# Engineering a nanobody against a bacterial DUF2200 family protein

The target was a bacterial DUF2200 family protein: MDRNGRIYDTAFADVYPLYVAKAERKGHTRAEVDTVITWLTGYDDARLADHLAARTSFRDFFAAAELNPRASLVTGVICGVRIEELDDELMQQIRRLDKLVDEVARGRAMSKVLREG

The starting nanobody, numbered sequentially along its chain, was: EVQLVESGGGLVQPGGSLTLSCAASGFTFSDYVMAWYRQAPGKKRELVAYITPKGTTIYMKSVKGRFTISRDNAKNSVYLQMNSLRAEDTAVYYCAAGREPYGPRYWGQGTLVTVSS

All structures and outcomes here were computed, not measured in an experiment.

## CDR1 and CDR2

The first candidate carried V33L/P53M, and predicted affinity fell sharply. Binder V33 had rested against target P17 and L18, while binder P53 had only grazed target A21. The larger side chains may not have fitted, but the candidate could not be placed reliably on the target, so its contacts offered no explanation.

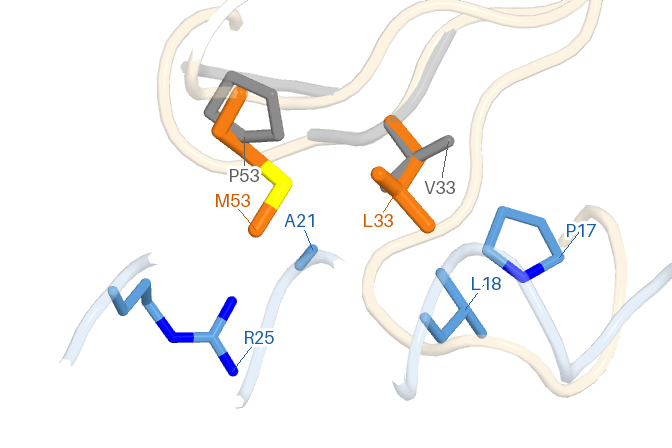
V33L/P53M laid onto the earlier pose, with old side chains gray, new ones orange, and target P17, L18, A21 and R25 blue. The close-ups each come from a single predicted structure, whose polar contacts are dashed; a bond that most other predictions lack is treated as absent in the text.

## CDR3 and binder position 50

E100W/P104D, also made from the starting design, greatly improved the modelled interface. Binder E100 had only brushed target L18, whereas the broad tryptophan ring lay against target Y19, K22 and D98. Nearby, binder Y102 gained contact with target I7 and V15 and a hydrogen bond to target D98. Binder position 104 had no stable partner before or after, although removing a proline could have let the loop settle differently. Neither replacement could be credited alone, and both entered the best design so far.

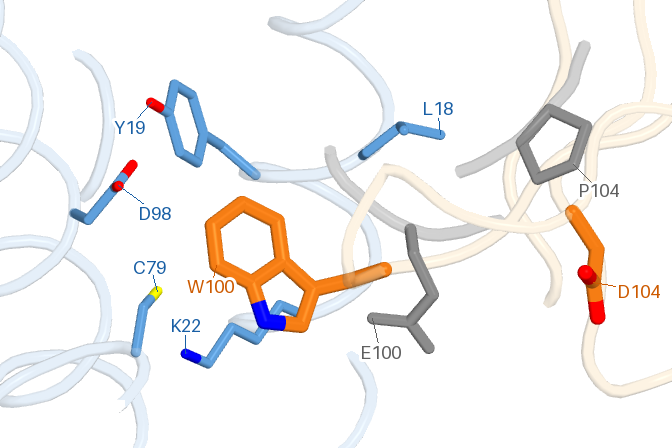
E100W/P104D, shown with target L18, Y19, K22 and D98.

Y50L/Y102W gave a much poorer predicted binder. In CDR2, leucine kept the contact with target P17 but no longer reached target Y16. Binder W102 retained the tyrosine's partners and added target Y19 and R95, while binder W100 lost target D98. The larger ring touched more of the target without making the pair beneficial.

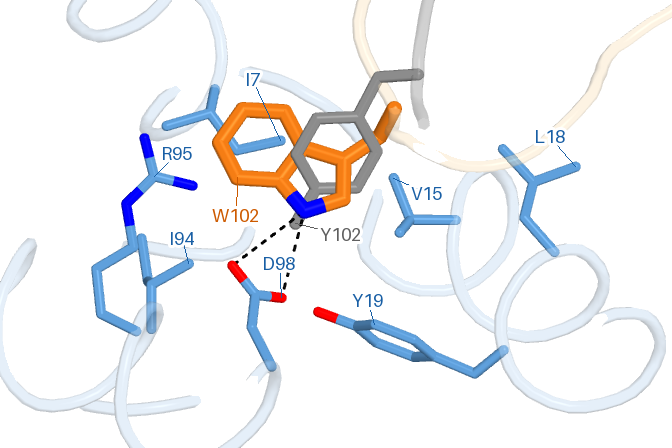
Y102W among target I7, V15, Y19, R95 and D98.

G98N/Y102R was computed to be strongly unfavorable. Binder N98 reached target L18, but the arginine gave up target V15 and the hydrogen bond to target D98. It also placed a positive charge near target R95, a likely source of repulsion. Binder Y37 and R105 lost contacts with target D14 as well.

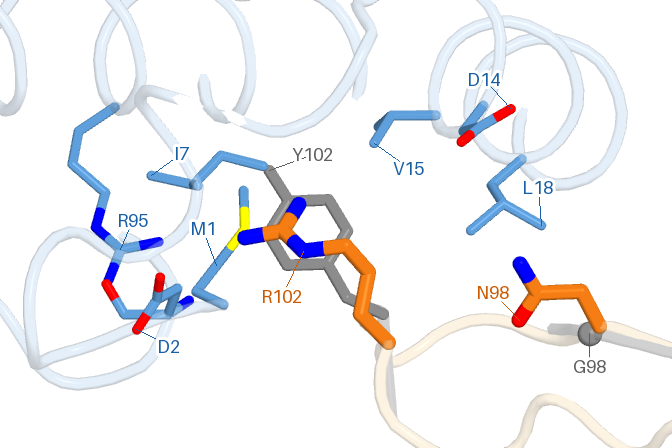
G98N/Y102R, shown with target I7, D14, V15, L18 and R95.

With G98P/R99G, the modelled interface deteriorated severely. Proline met target L18, glycine made no lasting contact, and binder R105 gained a salt bridge to target D14. However, binder W100 came away from target K22 and D98, and binder Y37 lost its packing against target D14. Proline restricts a backbone and glycine loosens it, so the pair may have distorted the loop.

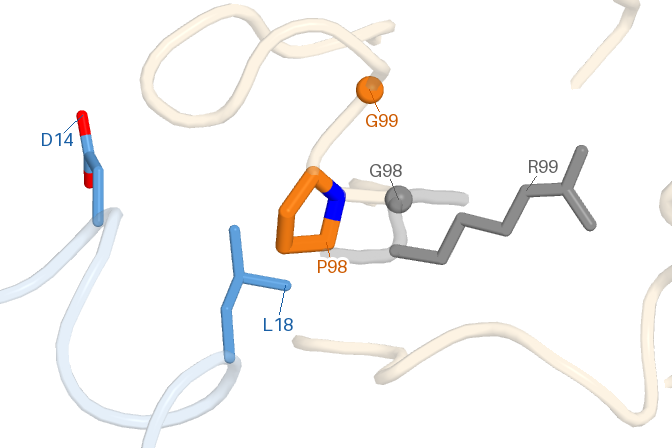
G98P/R99G, shown with target D14 and L18.

Next came G98A/W100E, and predicted affinity rose. The restored glutamate surrendered the tryptophan's packing and only skimmed target L18 and R25. Meanwhile, the new methyl group of binder A98 met target L18, binder P101 settled against target L18 and Y19, and framework residue E46 reached target R55. This compact packing plausibly made up for the missing ring. The candidate became the best design so far, differing from the start by G98A/P104D.

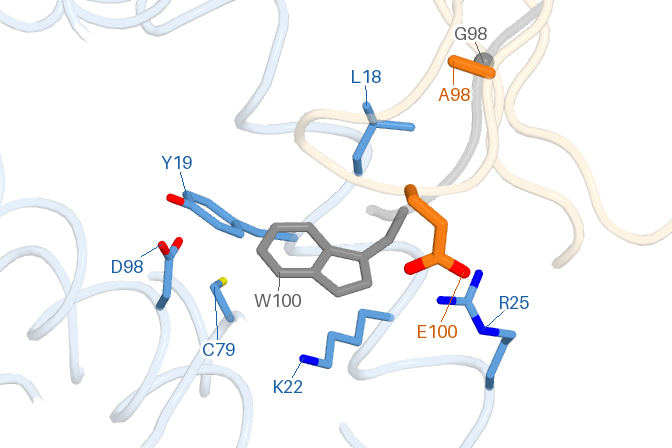
G98A/W100E, shown with target L18, Y19, K22, R25 and D98.

## The CDR2 edge and the CDR3 loop

K54R/D104P lowered predicted affinity steeply. Binder R54 kept the lysine's contact with target E24 and added a hydrogen bond to that residue's backbone. Binder position 104 still had no stable partner, yet binder A98 and P101 both lost target L18, and binder E46 lost target R55. The returning proline may have acted indirectly, through the shape of CDR3.

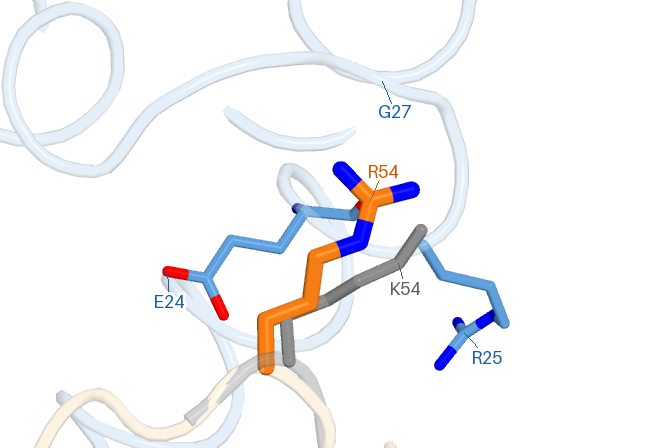
K54R beside target E24, R25 and G27.

T57V/P101I left predicted affinity essentially unchanged. Binder V57 formed a backbone hydrogen bond to target R30, which the threonine had hardly touched, and isoleucine covered target L18 and Y19 as proline had. Binder Y102 traded a hydrogen bond to target Y19 for one to target R95 and lost target V15. Gains and losses apparently balanced, and neither replacement was kept.

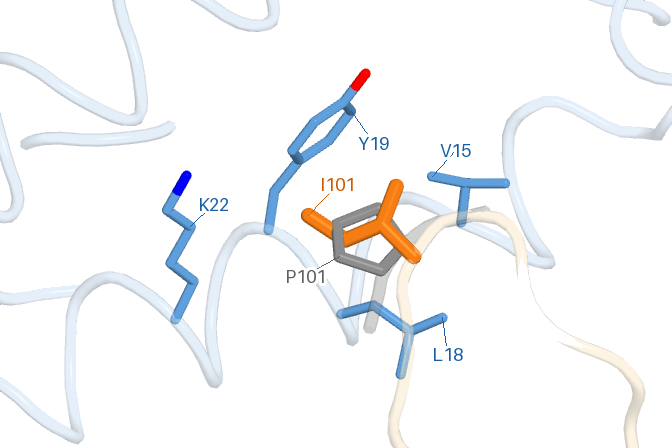
P101I near target V15, L18, Y19 and K22.

I58D/R99S yielded a better predicted binder. Binder I58 had leaned on target Y16 and R30, whereas the aspartate only grazed R30. Serine, like the arginine before it, scarcely touched target L18 and R25. The gains appeared elsewhere: binder Y50 formed a hydrogen bond to target R30, and binder Y102 packed against target Y19. A more negative binder surface may have suited the target's R25 and R30. Both replacements joined the best design so far.

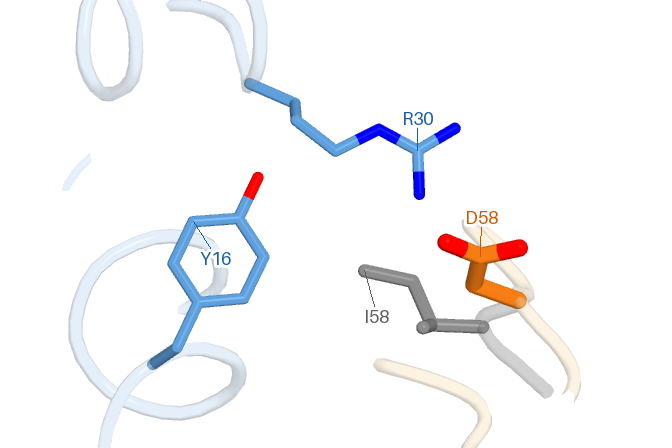
I58D beside target Y16 and R30.

## Around target L18 and Y19

Under A98S/P101D, the modelled interface deteriorated. Serine preserved the contact with target L18, but aspartate abandoned the proline's place on target L18 and Y19 and merely brushed target R25. Binder Y102 lost its hydrogen bonds to target Y19 and D98. A carboxylate was probably a poor match for this largely nonpolar patch.

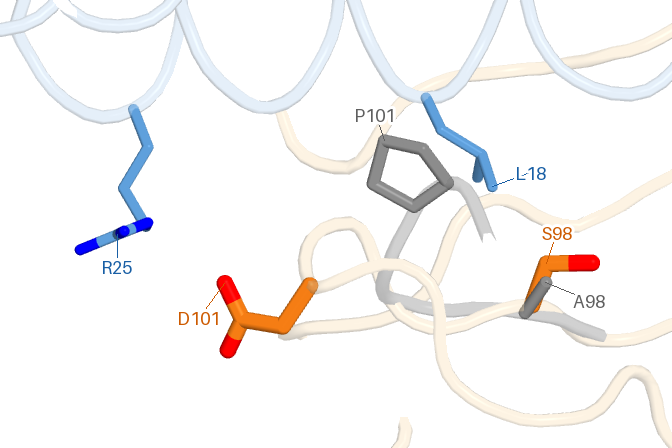
A98S/P101D near target L18 and R25, with the old binder laid onto the new pose.

T52S/P101Q caused a large fall in predicted affinity. Binder S52 kept the hydrogen bond to target E24 but, lacking threonine's methyl group, lost target A21. Binder Q101 lay against target R25 instead of L18 and Y19, and binder Y102 left target I7 and V15. A new salt bridge between binder D58 and target R30 seemingly could not repay the lost packing.

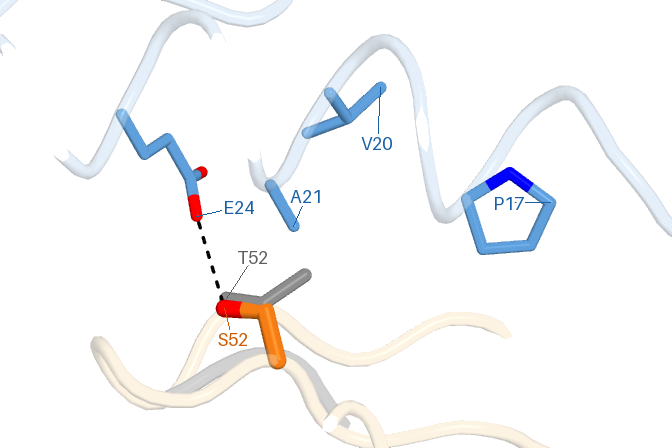
T52S among target P17, V20, A21 and E24.

A98D/Y102F was computed to be unfavorable. Phenylalanine still touched target I7, V15 and F58 and added target I94, but without a hydroxyl it lost the hydrogen bonds to target Y19 and D98. The binder's new aspartate stayed against target L18, setting a charge on a hydrophobic side chain. Either change could have accounted for the decline.

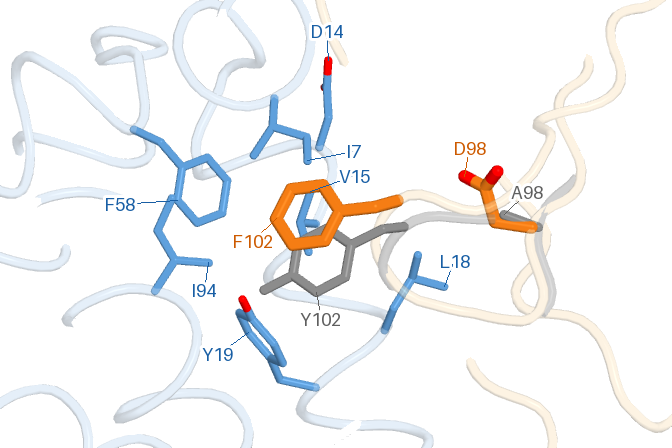
A98D/Y102F, shown with target I7, V15, L18, Y19, F58 and I94.

## The face toward target E24, R25 and R30

The Y50I/S99L candidate was a far poorer predicted binder. Isoleucine kept target P17 but could not supply the tyrosine's hydrogen bond to target R30. Leucine, like serine, made only glancing contact with target L18 and R25. Binder T56 also lost target R30, and binder P101 and Y102 lost their packing against target Y19, suggesting a disturbance across both loops.

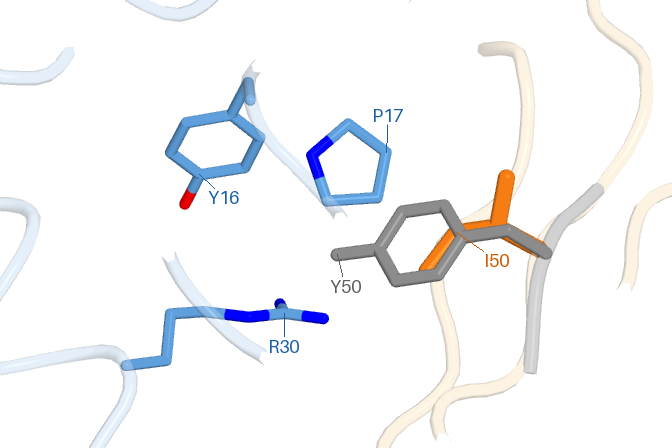
Y50I beside target Y16, P17 and R30.

With E100I/P101W, predicted affinity fell. Isoleucine exchanged the glutamate's salt bridge to target R25 for packing against target A21, K22 and R25, while binder D31 took over the bridge. Tryptophan lay against target R25 rather than L18 and Y19, perhaps being too bulky for the proline's site. Binder Y102 lost target I7 and V15 and its hydrogen bond to target Y19.

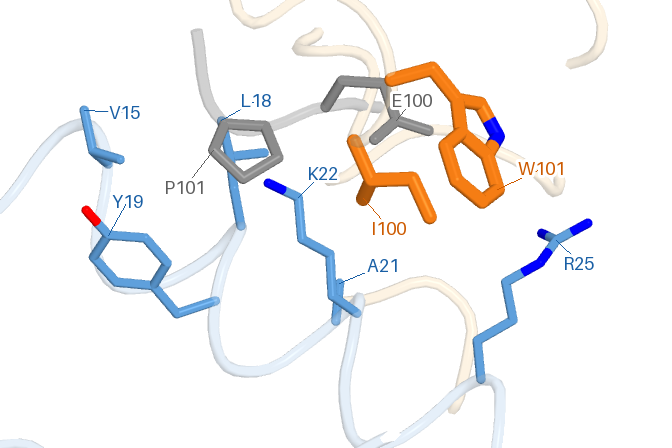
E100I/P101W, shown with target L18, Y19, A21, K22 and R25.

D58I/S99F made the modelled interface deteriorate. The restored isoleucine again covered target Y16 and R30, and phenylalanine pressed against target R25, which serine had only skimmed. However, target R30 lost its hydrogen bonds to binder Y50 and the backbone of binder T57, along with its contact to binder T56. That network may have been worth more than the added hydrophobic surface.

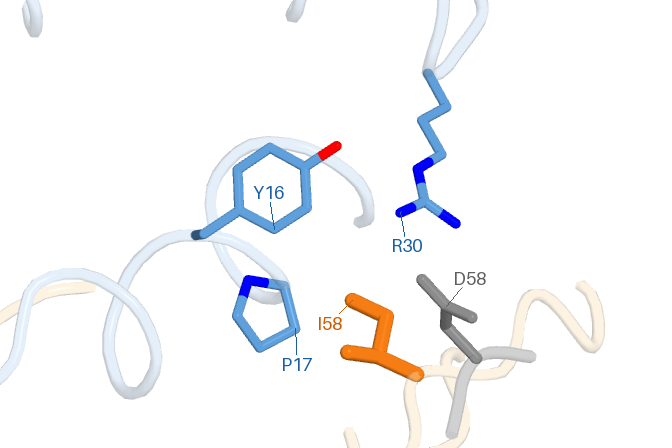
D58I beside target Y16, P17 and R30.

K54R/E100L was computed to be about neutral. Binder R54 stayed against target E24 and added hydrogen bonds to the backbones of target E24 and R25. Binder L100 forfeited the salt bridge to target R25 and only brushed target L18. The pair was not kept, but its tolerance of K54R suggested that D104P had been the costly half of K54R/D104P.

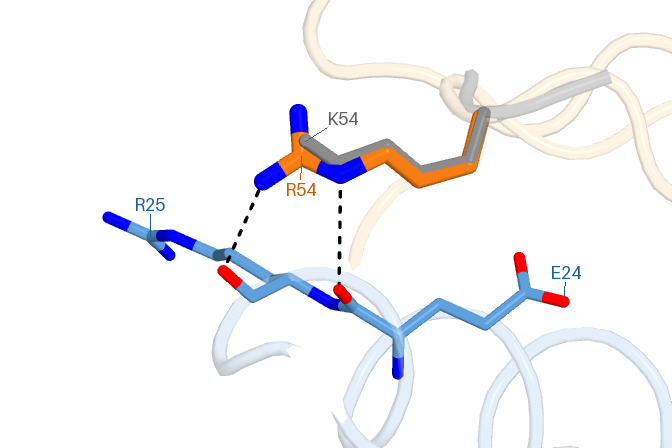
K54R beside target E24 and R25.

## The whole interface

The best design overall carried I58D/G98A/R99S/P104D. It was a far better predicted binder than the starting nanobody, and its interface was modelled with confidence.

Its sequence was: EVQLVESGGGLVQPGGSLTLSCAASGFTFSDYVMAWYRQAPGKKRELVAYITPKGTTDYMKSVKGRFTISRDNAKNSVYLQMNSLRAEDTAVYYCAAASEPYGDRYWGQGTLVTVSS

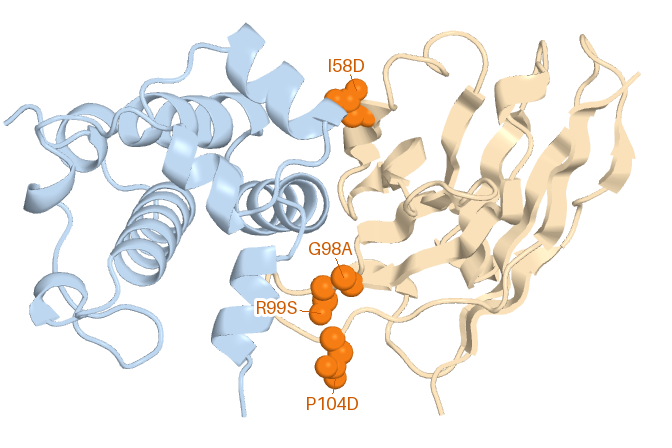
The whole final complex, with the target pale blue, the binder pale orange and the side chains of I58D/G98A/R99S/P104D as orange spheres.

Because replacements came in pairs, preferences at single positions remained inferences. In CDR3, the predictions favored a small nonpolar A98 against target L18, and proline or possibly isoleucine at binder position 101 over target L18 and Y19. They favored tyrosine at binder position 102, with its ring against target I7, V15 and F58 and its hydroxyl bonded to target Y19 and D98. Aspartate was preferred to proline at binder position 104 despite making no stable contact, while binder position 100 appeared more tolerant.

Elsewhere, the favored design kept binder V33 on target P17 and L18, and hydrogen bonds from binder Y37 and R105 to target D14. The hydroxyls of binder T52 and T56 engaged target E24, and that of binder Y50 engaged target R30, with small polar or acidic residues at binder positions 58 and 99. The predictions argued against polar residues at binder position 98, polar or very bulky ones at 101, positive charge near target R95, and replacing either binder Y50 or Y102.